# Editing a minibinder against an Enterobacterales immunity protein

The target is an immunity protein from Enterobacterales.

Target sequence: MVNFDEMVIHEEMKDVILFLIGRREQGMSHPSLDRFFNLHKADKKYESYNTKLISDTKVLINQGEIVSGYKKGPNWKAPKFVTEKKYGIE

Starting binder: MTEEERRAAAARLAYVLGRLSDEELRRLYRRYARRKDPSRRARRAVRLMRRWLEEFRDLEEAA

Modelled complex:
Amino acid sequence: MVNFDEMVIHEEMKDVILFLIGRREQGMSHPSLDRFFNLHKADKKYESYNTKLISDTKVLINQGEIVSGYKKGPNWKAPKFVTEKKYGIE
Amino acid sequence: MTEEERRAAAARLAYVLGRLSDEELRRLYRRYARRKDPSRRARRAVRLMRRWLEEFRDLEEAA
């Protein structure tokens, strides 16, 4: 069972986005990402997580880590917390 | 209706529904999914809510 609240609180938003996009082959759309952060305490960490989400997704697209959709980009890498199996990740 | 107006309406719907808790979303989905003569907007809402219920279940259940 993955502890998404702890993940959002302790990890950088960009890394959480990379995790989410990599967890499902279909990826996730912007409304789905926005809902994820709304559900998992992003308002406890950020003044405006929805504004940061717009900014961070643009950065990740420019870096080739995700593509429109959003899906994995050619430069996508699993965040370190995934490799370290934090938060109940298998 | 223009393309721009259609996109704005869809964005507003996603924004409003996206702020519902899981409990509120499930309750609203059950109510709307049982409608026998749904409007176009109601059908869009049901599709979006079903997608979210499936997506978030998938996130919990690492395959």
């Amino acid at each position: 069972m993955v502890n998404f609240d702890e993940m959002v609180i302790h990890e950088e938003m960009k890394d959480v986005i990379l995790f989410l996009i990599g967890r499902r082959e279909q990826g996730m759309s912007h409304p789905s990402l926005d809902r994820f952060f709304n559900l998992h305490k992003a308002d406890k960490k950020y003044e405006s997580y929805n504004t940061k989400l717009i900014s961070d997704t643009k950065v990740l697209i420019n870096q080739g880590e995700i593509v429109s959709g959003y899906k994995k980009g050619p430069n996508w890498k699993a965040p370190k917390f995934v490799t370290e199996k934090k938060y109940g990740i298998e | 209706m223009t393309e721009e107006e259609r996109r704005a309406a869809a964005a507003r719907l996603a924004y409003v529904l996206g702020r519902l808790s899981d409990e509120e979303l499930r309750r609203l989905y059950r109510r709307y999914a049982r409608r026998k003569d749904p409007s176009r907007r109601a059908r869009r809402a049901v599709r979006l809510m079903r997608r979210w219920l499936e997506e978030f279940r998938d996130l919990e259940e690492a395959a």

All structures and binding effects here are model predictions, and experiments might show otherwise.

## Mutant 1

E55→N, L59→Q, E60→Y and A62→Q together score far below the starting design. Originally, binder E55 forms a salt bridge with target R24, while binder L59 nestles among target F4, L20, R23, R24, M28 and F36. The mutant cannot be placed reliably, plausibly because it loses both that charge and that hydrophobic anchor.

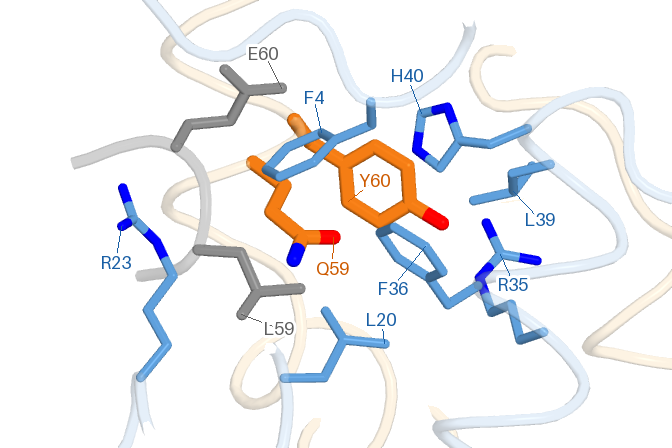
L59→Q and E60→Y overlaid on the earlier pose, with old side chains gray, new ones orange, and target residues including F4, L20 and F36 blue. Dashes in these pictures mark polar contacts in a single prediction; the description keeps to bonds found in a majority of the models.

## Mutant 2

G18→M, L20→F, L25→F and E55→D are predicted to be strongly damaging. In the current lead, the backbones of binder G18 and L20 hydrogen-bond to target R35. No dependable pose emerges: added bulk may crowd this turn, or the shorter aspartate may fall short of target R24.

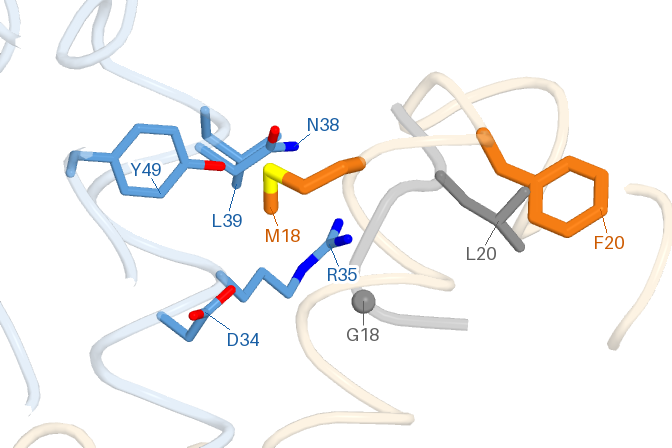
G18→M and L20→F overlaid on the earlier pose, near target D34, R35 and N38.

## Mutant 3

E55→H alone scores far below the current lead. This helix 3 glutamate pairs with target R24 and hydrogen-bonds to target S32. With a mostly neutral histidine the binding mode becomes uncertain, suggesting that glutamate's charge and reach matter.

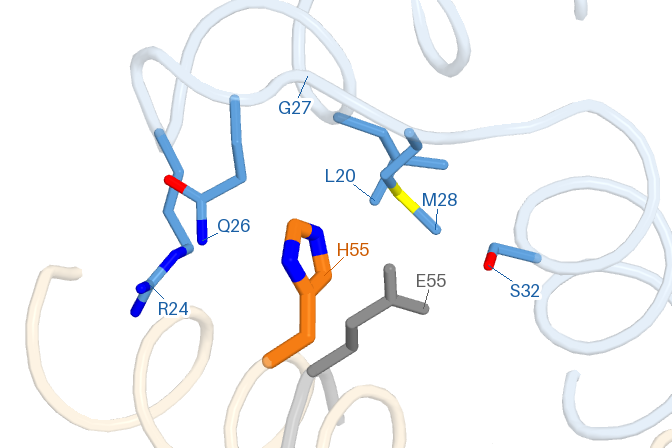
E55→H beside target R24, M28 and S32.

## Mutant 4

D22→N with F56→R scores far above the starting design and becomes the current lead. Binder position 22, in helix 2, trades its salt bridge with target R35 for a hydrogen bond. Binder F56 lies against target R35, F36 and L39, whereas the arginine reaches target F4 and hydrogen-bonds to target H40. A long chain with a polar tip may suit this spot, though neither edit is tested alone.

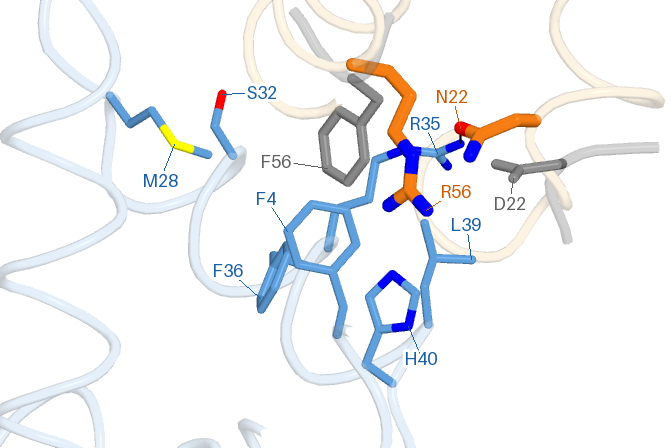
F56→R and D22→N with target F4, R35, F36 and H40.

## Mutant 5

N22→P, L25→V, R31→E and R56→E are predicted to be very damaging. Proline touches target R35 without asparagine's hydrogen bond, and binder E56 leaves target F4 and H40 for a salt bridge with that same arginine. Binder V25 and E31 make no lasting contact. The binder shifts, gaining contacts with target P31 and Q26 but losing hydrogen bonds from its own G18 and W52, so the new salt bridge may come at the expense of overall fit.

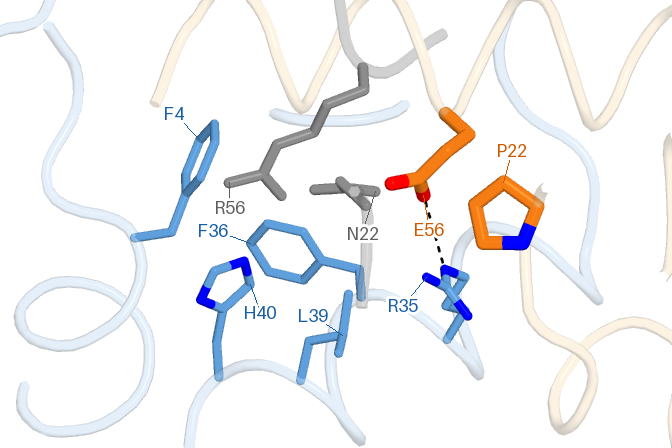
R56→E and N22→P with target F4, R35 and H40.

## Mutant 6

With L20→M and L25→R, the binder scores far below the current lead. Before the edits, binder L20 bonds to target R35 through its backbone, and binder L25 grazes the same residue. The mutant's placement is unresolved; an arginine at 25 might repel target R35.

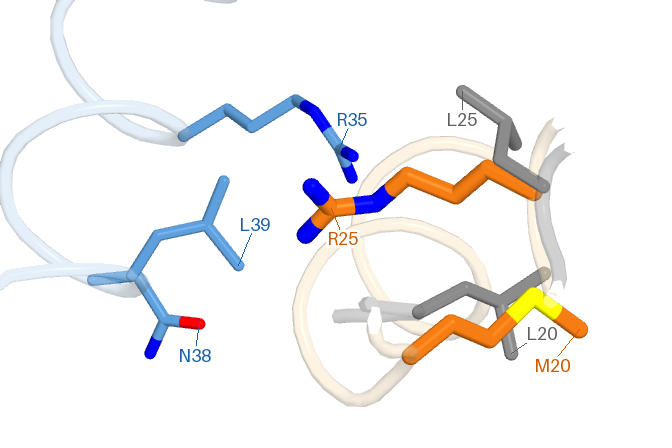
L25→R and L20→M overlaid on the earlier pose, near target R35, N38 and L39.

## Mutant 7

G18→I plus D58→W is predicted to be severely damaging, and yields no trustworthy pose. Branched isoleucine may not fit where glycine brings the binder backbone up to target R35. Tryptophan, for its part, cannot replace the salt bridge from binder D58 to target R24.

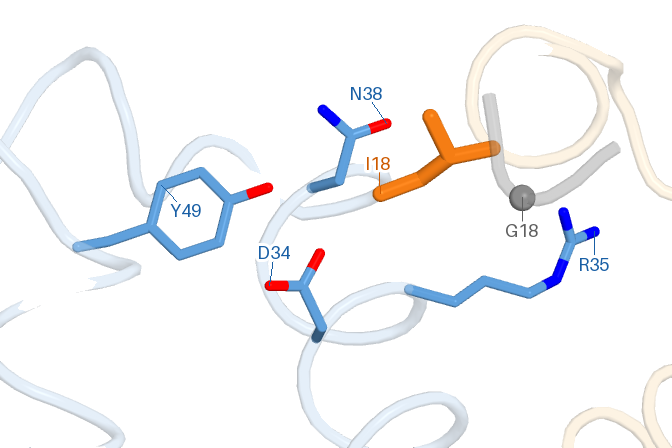
G18→I overlaid on the earlier pose, near target D34, R35, N38 and Y49.

## Mutant 8

The combination L20→M, R56→E, L59→I and E60→F scores far below the current lead. Binder M20 keeps the backbone bond, I59 still occupies the hydrophobic patch, and F60 still meets target F4. Position 56 loses target F4 and H40, and position 59 loses its backbone bond to target R23. Either loss could contribute.

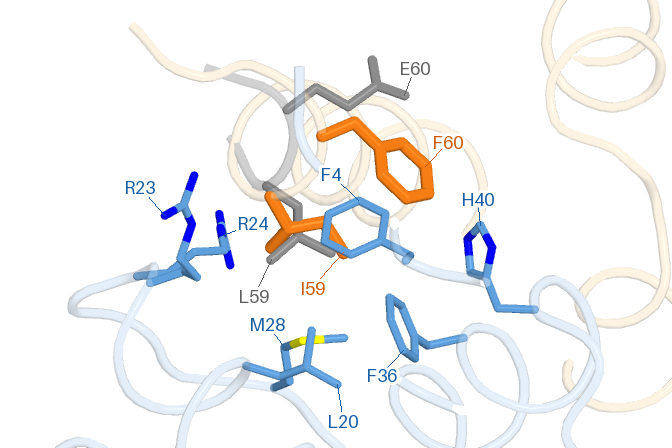
L59→I and E60→F among target F4, L20, R23, M28 and F36.

## Mutant 9

Binder edits R35→M, R40→P, R51→E and E61→R are predicted to be advantageous, and all four pass into the current lead. Previously out of contact, position 51 now forms a salt bridge with target R24, joining binder E55 and D58, while E55 gains contact with target M28. Binder M35 and P40 make no steady contact, and position 61 retains its backbone bond to target R23. The extra acid is a plausible but unisolated cause.

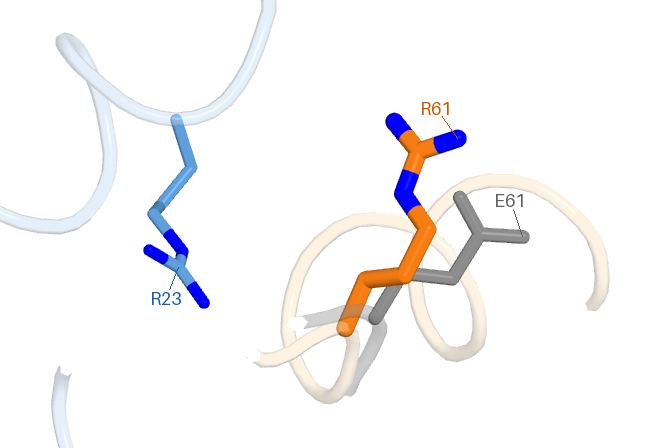
E61→R beside target R23.

## Mutant 10

L59→I with E60→Y scores far below the current lead. Isoleucine keeps target M28 and gains target F4 but loses target L20 and F36. Tyrosine still touches target F4, while binder R56 loses both its partners. Branching nearer the backbone at 59, or a bulky ring at 60, may disturb this cluster.

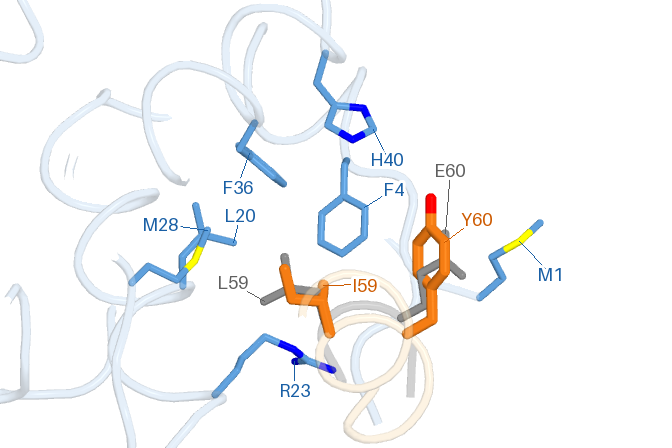
L59→I and E60→Y near target F4, L20, M28 and F36.

## Mutant 11

R57→A is predicted to be tolerated, scoring about level with the current lead, and is not carried forward. Neither side chain at this helix 3 position engages the target steadily, which probably explains the indifference.

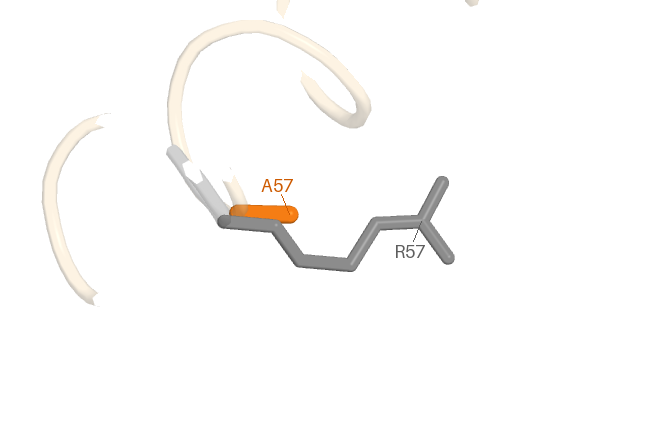
R57→A, with no target residue close enough to draw.

## Mutant 12

L20→H, E51→R, D58→N and R61→A score below the current lead. Binder positions 51 and 58 give up their salt bridges to target R24, and position 61 its backbone bond to target R23. Binder H20 preserves the backbone bond to target R35, although nearby binder L17 loses its own. Weaker charge pairing is one likely contributor.

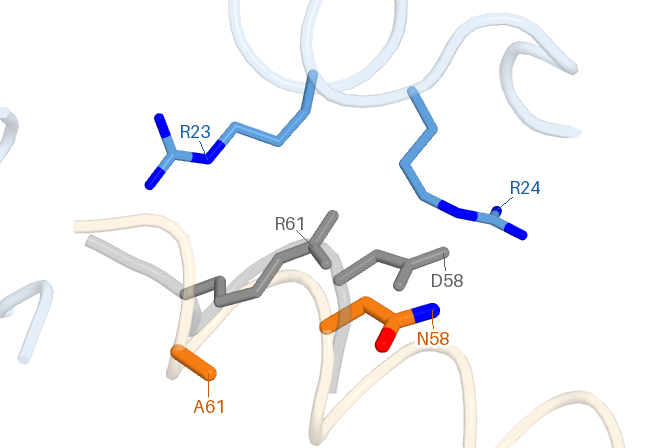
D58→N and R61→A beside target R23 and R24.

## Mutant 13

A14→S, Y29→F, R56→P and R61→E are predicted to be highly damaging. Binder A14 and Y29 have little or no target contact, whereas binder R56 reaches target F4 and H40. The mutant has no reliable docking position, perhaps because proline both removes that reach and distorts helix 3.

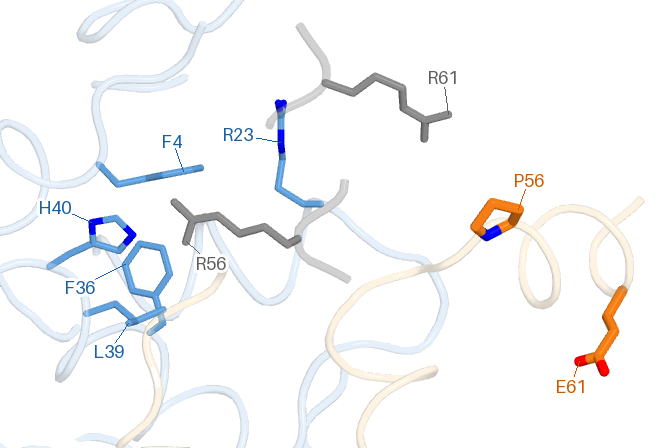
R56→P and R61→E overlaid on the earlier pose, near target F4, R23 and H40.

## Mutant 14

V46→R scores above the current lead and is adopted. Neither residue at this helix 3 position holds a target contact. Elsewhere, binder E60 gains a backbone-to-backbone hydrogen bond with target V2, binder L59 exchanges target F36 for F4, and binder R56 loses its bond to target H40. These changes do not clearly explain the gain.

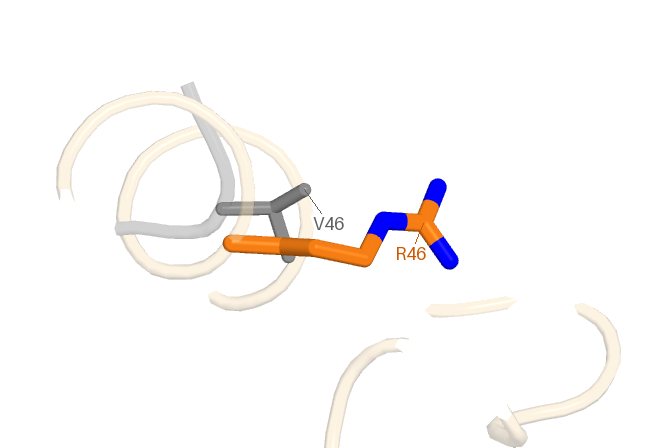
V46→R, with no target residue near enough to show.

## Mutant 15

Together, R19→S, L20→M, L25→R and R61→Q score far below the current lead. Binder R19 forms a salt bridge with target D34 and rests against target N38, a role serine is unlikely to fill. The pose is uncertain, and the edits at 20 and 25 already fare poorly in mutant 6, so the cause cannot be assigned.

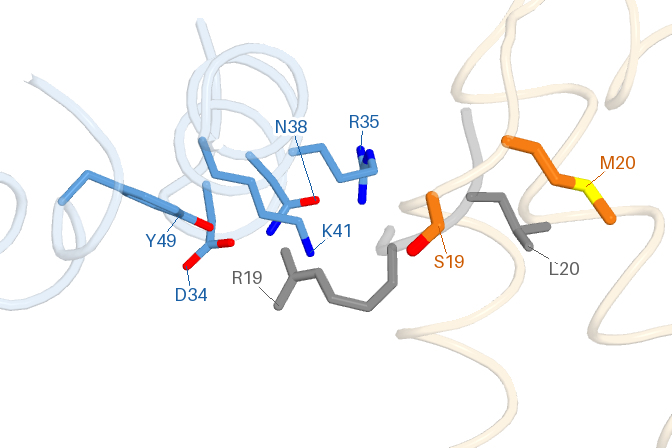
R19→S and L20→M near target D34, R35 and N38.

## Mutant 16

E55→L, R56→L, L59→V and R61→D are predicted to be strongly damaging, with no convincing arrangement of the complex. Leucine cannot reproduce binder E55's polar bonds to target R24 and S32, and valine may underfill the hydrophobic patch that binder L59 occupies.

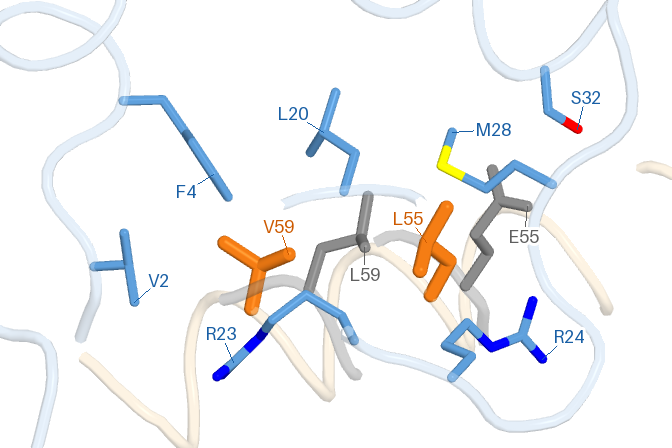
L59→V and E55→L overlaid on the earlier pose, near target F4, R24, M28 and S32.

## Mutant 17

R19→V paired with E60→A scores far below the current lead. Valine removes the charge that meets target D34, and alanine trims the side chain lying against target M1 and F4. Both regions may be weakened, but the mutant's pose is too uncertain to tell.

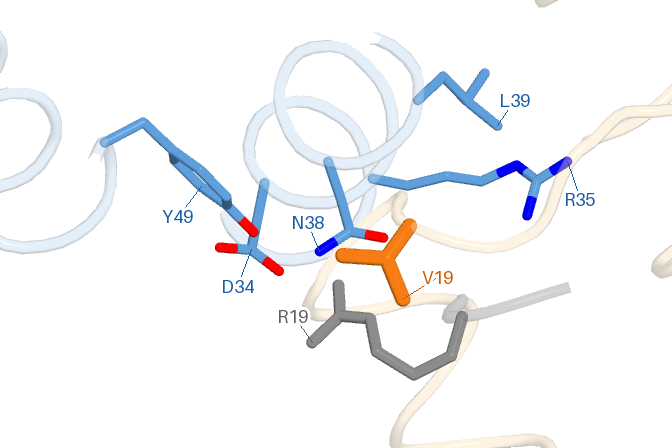
R19→V overlaid on the earlier pose, near target D34, R35 and N38.

## Mutant 18

E55→V and E60→D are predicted to be very damaging. Valine still touches target R24 and M28 but lacks the salt bridge and the hydrogen bond to target S32. The shorter aspartate only brushes target F4 and loses target M1 and V2. As with mutant 3, this suggests that position 55 needs its polar bonds, though the edit at 60 may share responsibility.

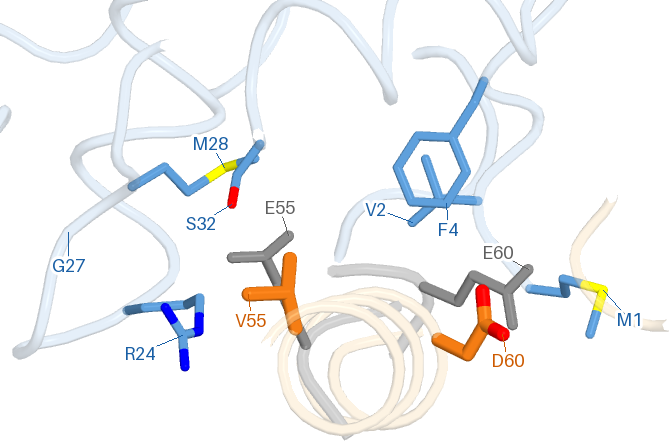
E55→V and E60→D with target M1, V2, F4, R24 and S32.

## The best design and what the target favors

Mutant 14 is the best overall and scores far above the start. It carries D22→N, R35→M, R40→P, V46→R, R51→E, F56→R and E61→R.

Final binder: MTEEERRAAAARLAYVLGRLSNEELRRLYRRYARMKDPSPRARRARRLMREWLEERRDLERAA

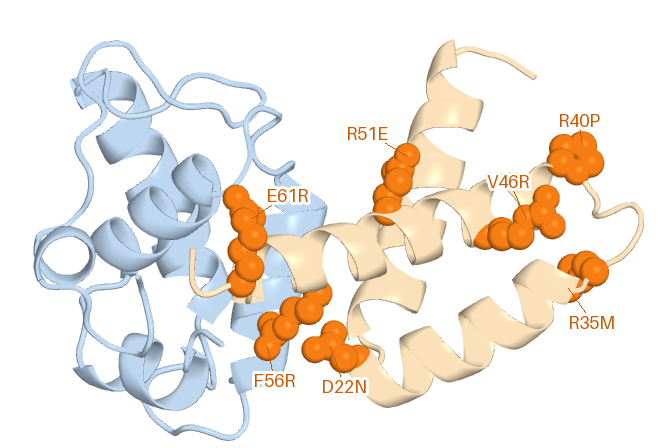
The final complex, with the target pale blue, the binder pale orange and side chains that differ from the start as orange spheres.

The predictions favor acidic side chains around target R24. Binder E55 has the most direct support, with E51 and D58 alongside it. They also favor leucine at binder 59, against target F4, L20 and M28, flanked by the long side chains of binder R56 and E60. Binder W52, against target P31, S32 and R35, is never varied.

Around the first turn, the predictions favor a binder backbone at 17, 18 and 20 that can hydrogen-bond to target R35, supported by binder N22, with glycine at 18 and arginine at 19 to meet target D34.

They disfavor replacing binder E55. On the weaker evidence of combined edits, they also argue against bulk at 18, arginine at 25, glutamate or proline at 56, polar or β-branched residues at 59, and aromatic or shortened side chains at 60.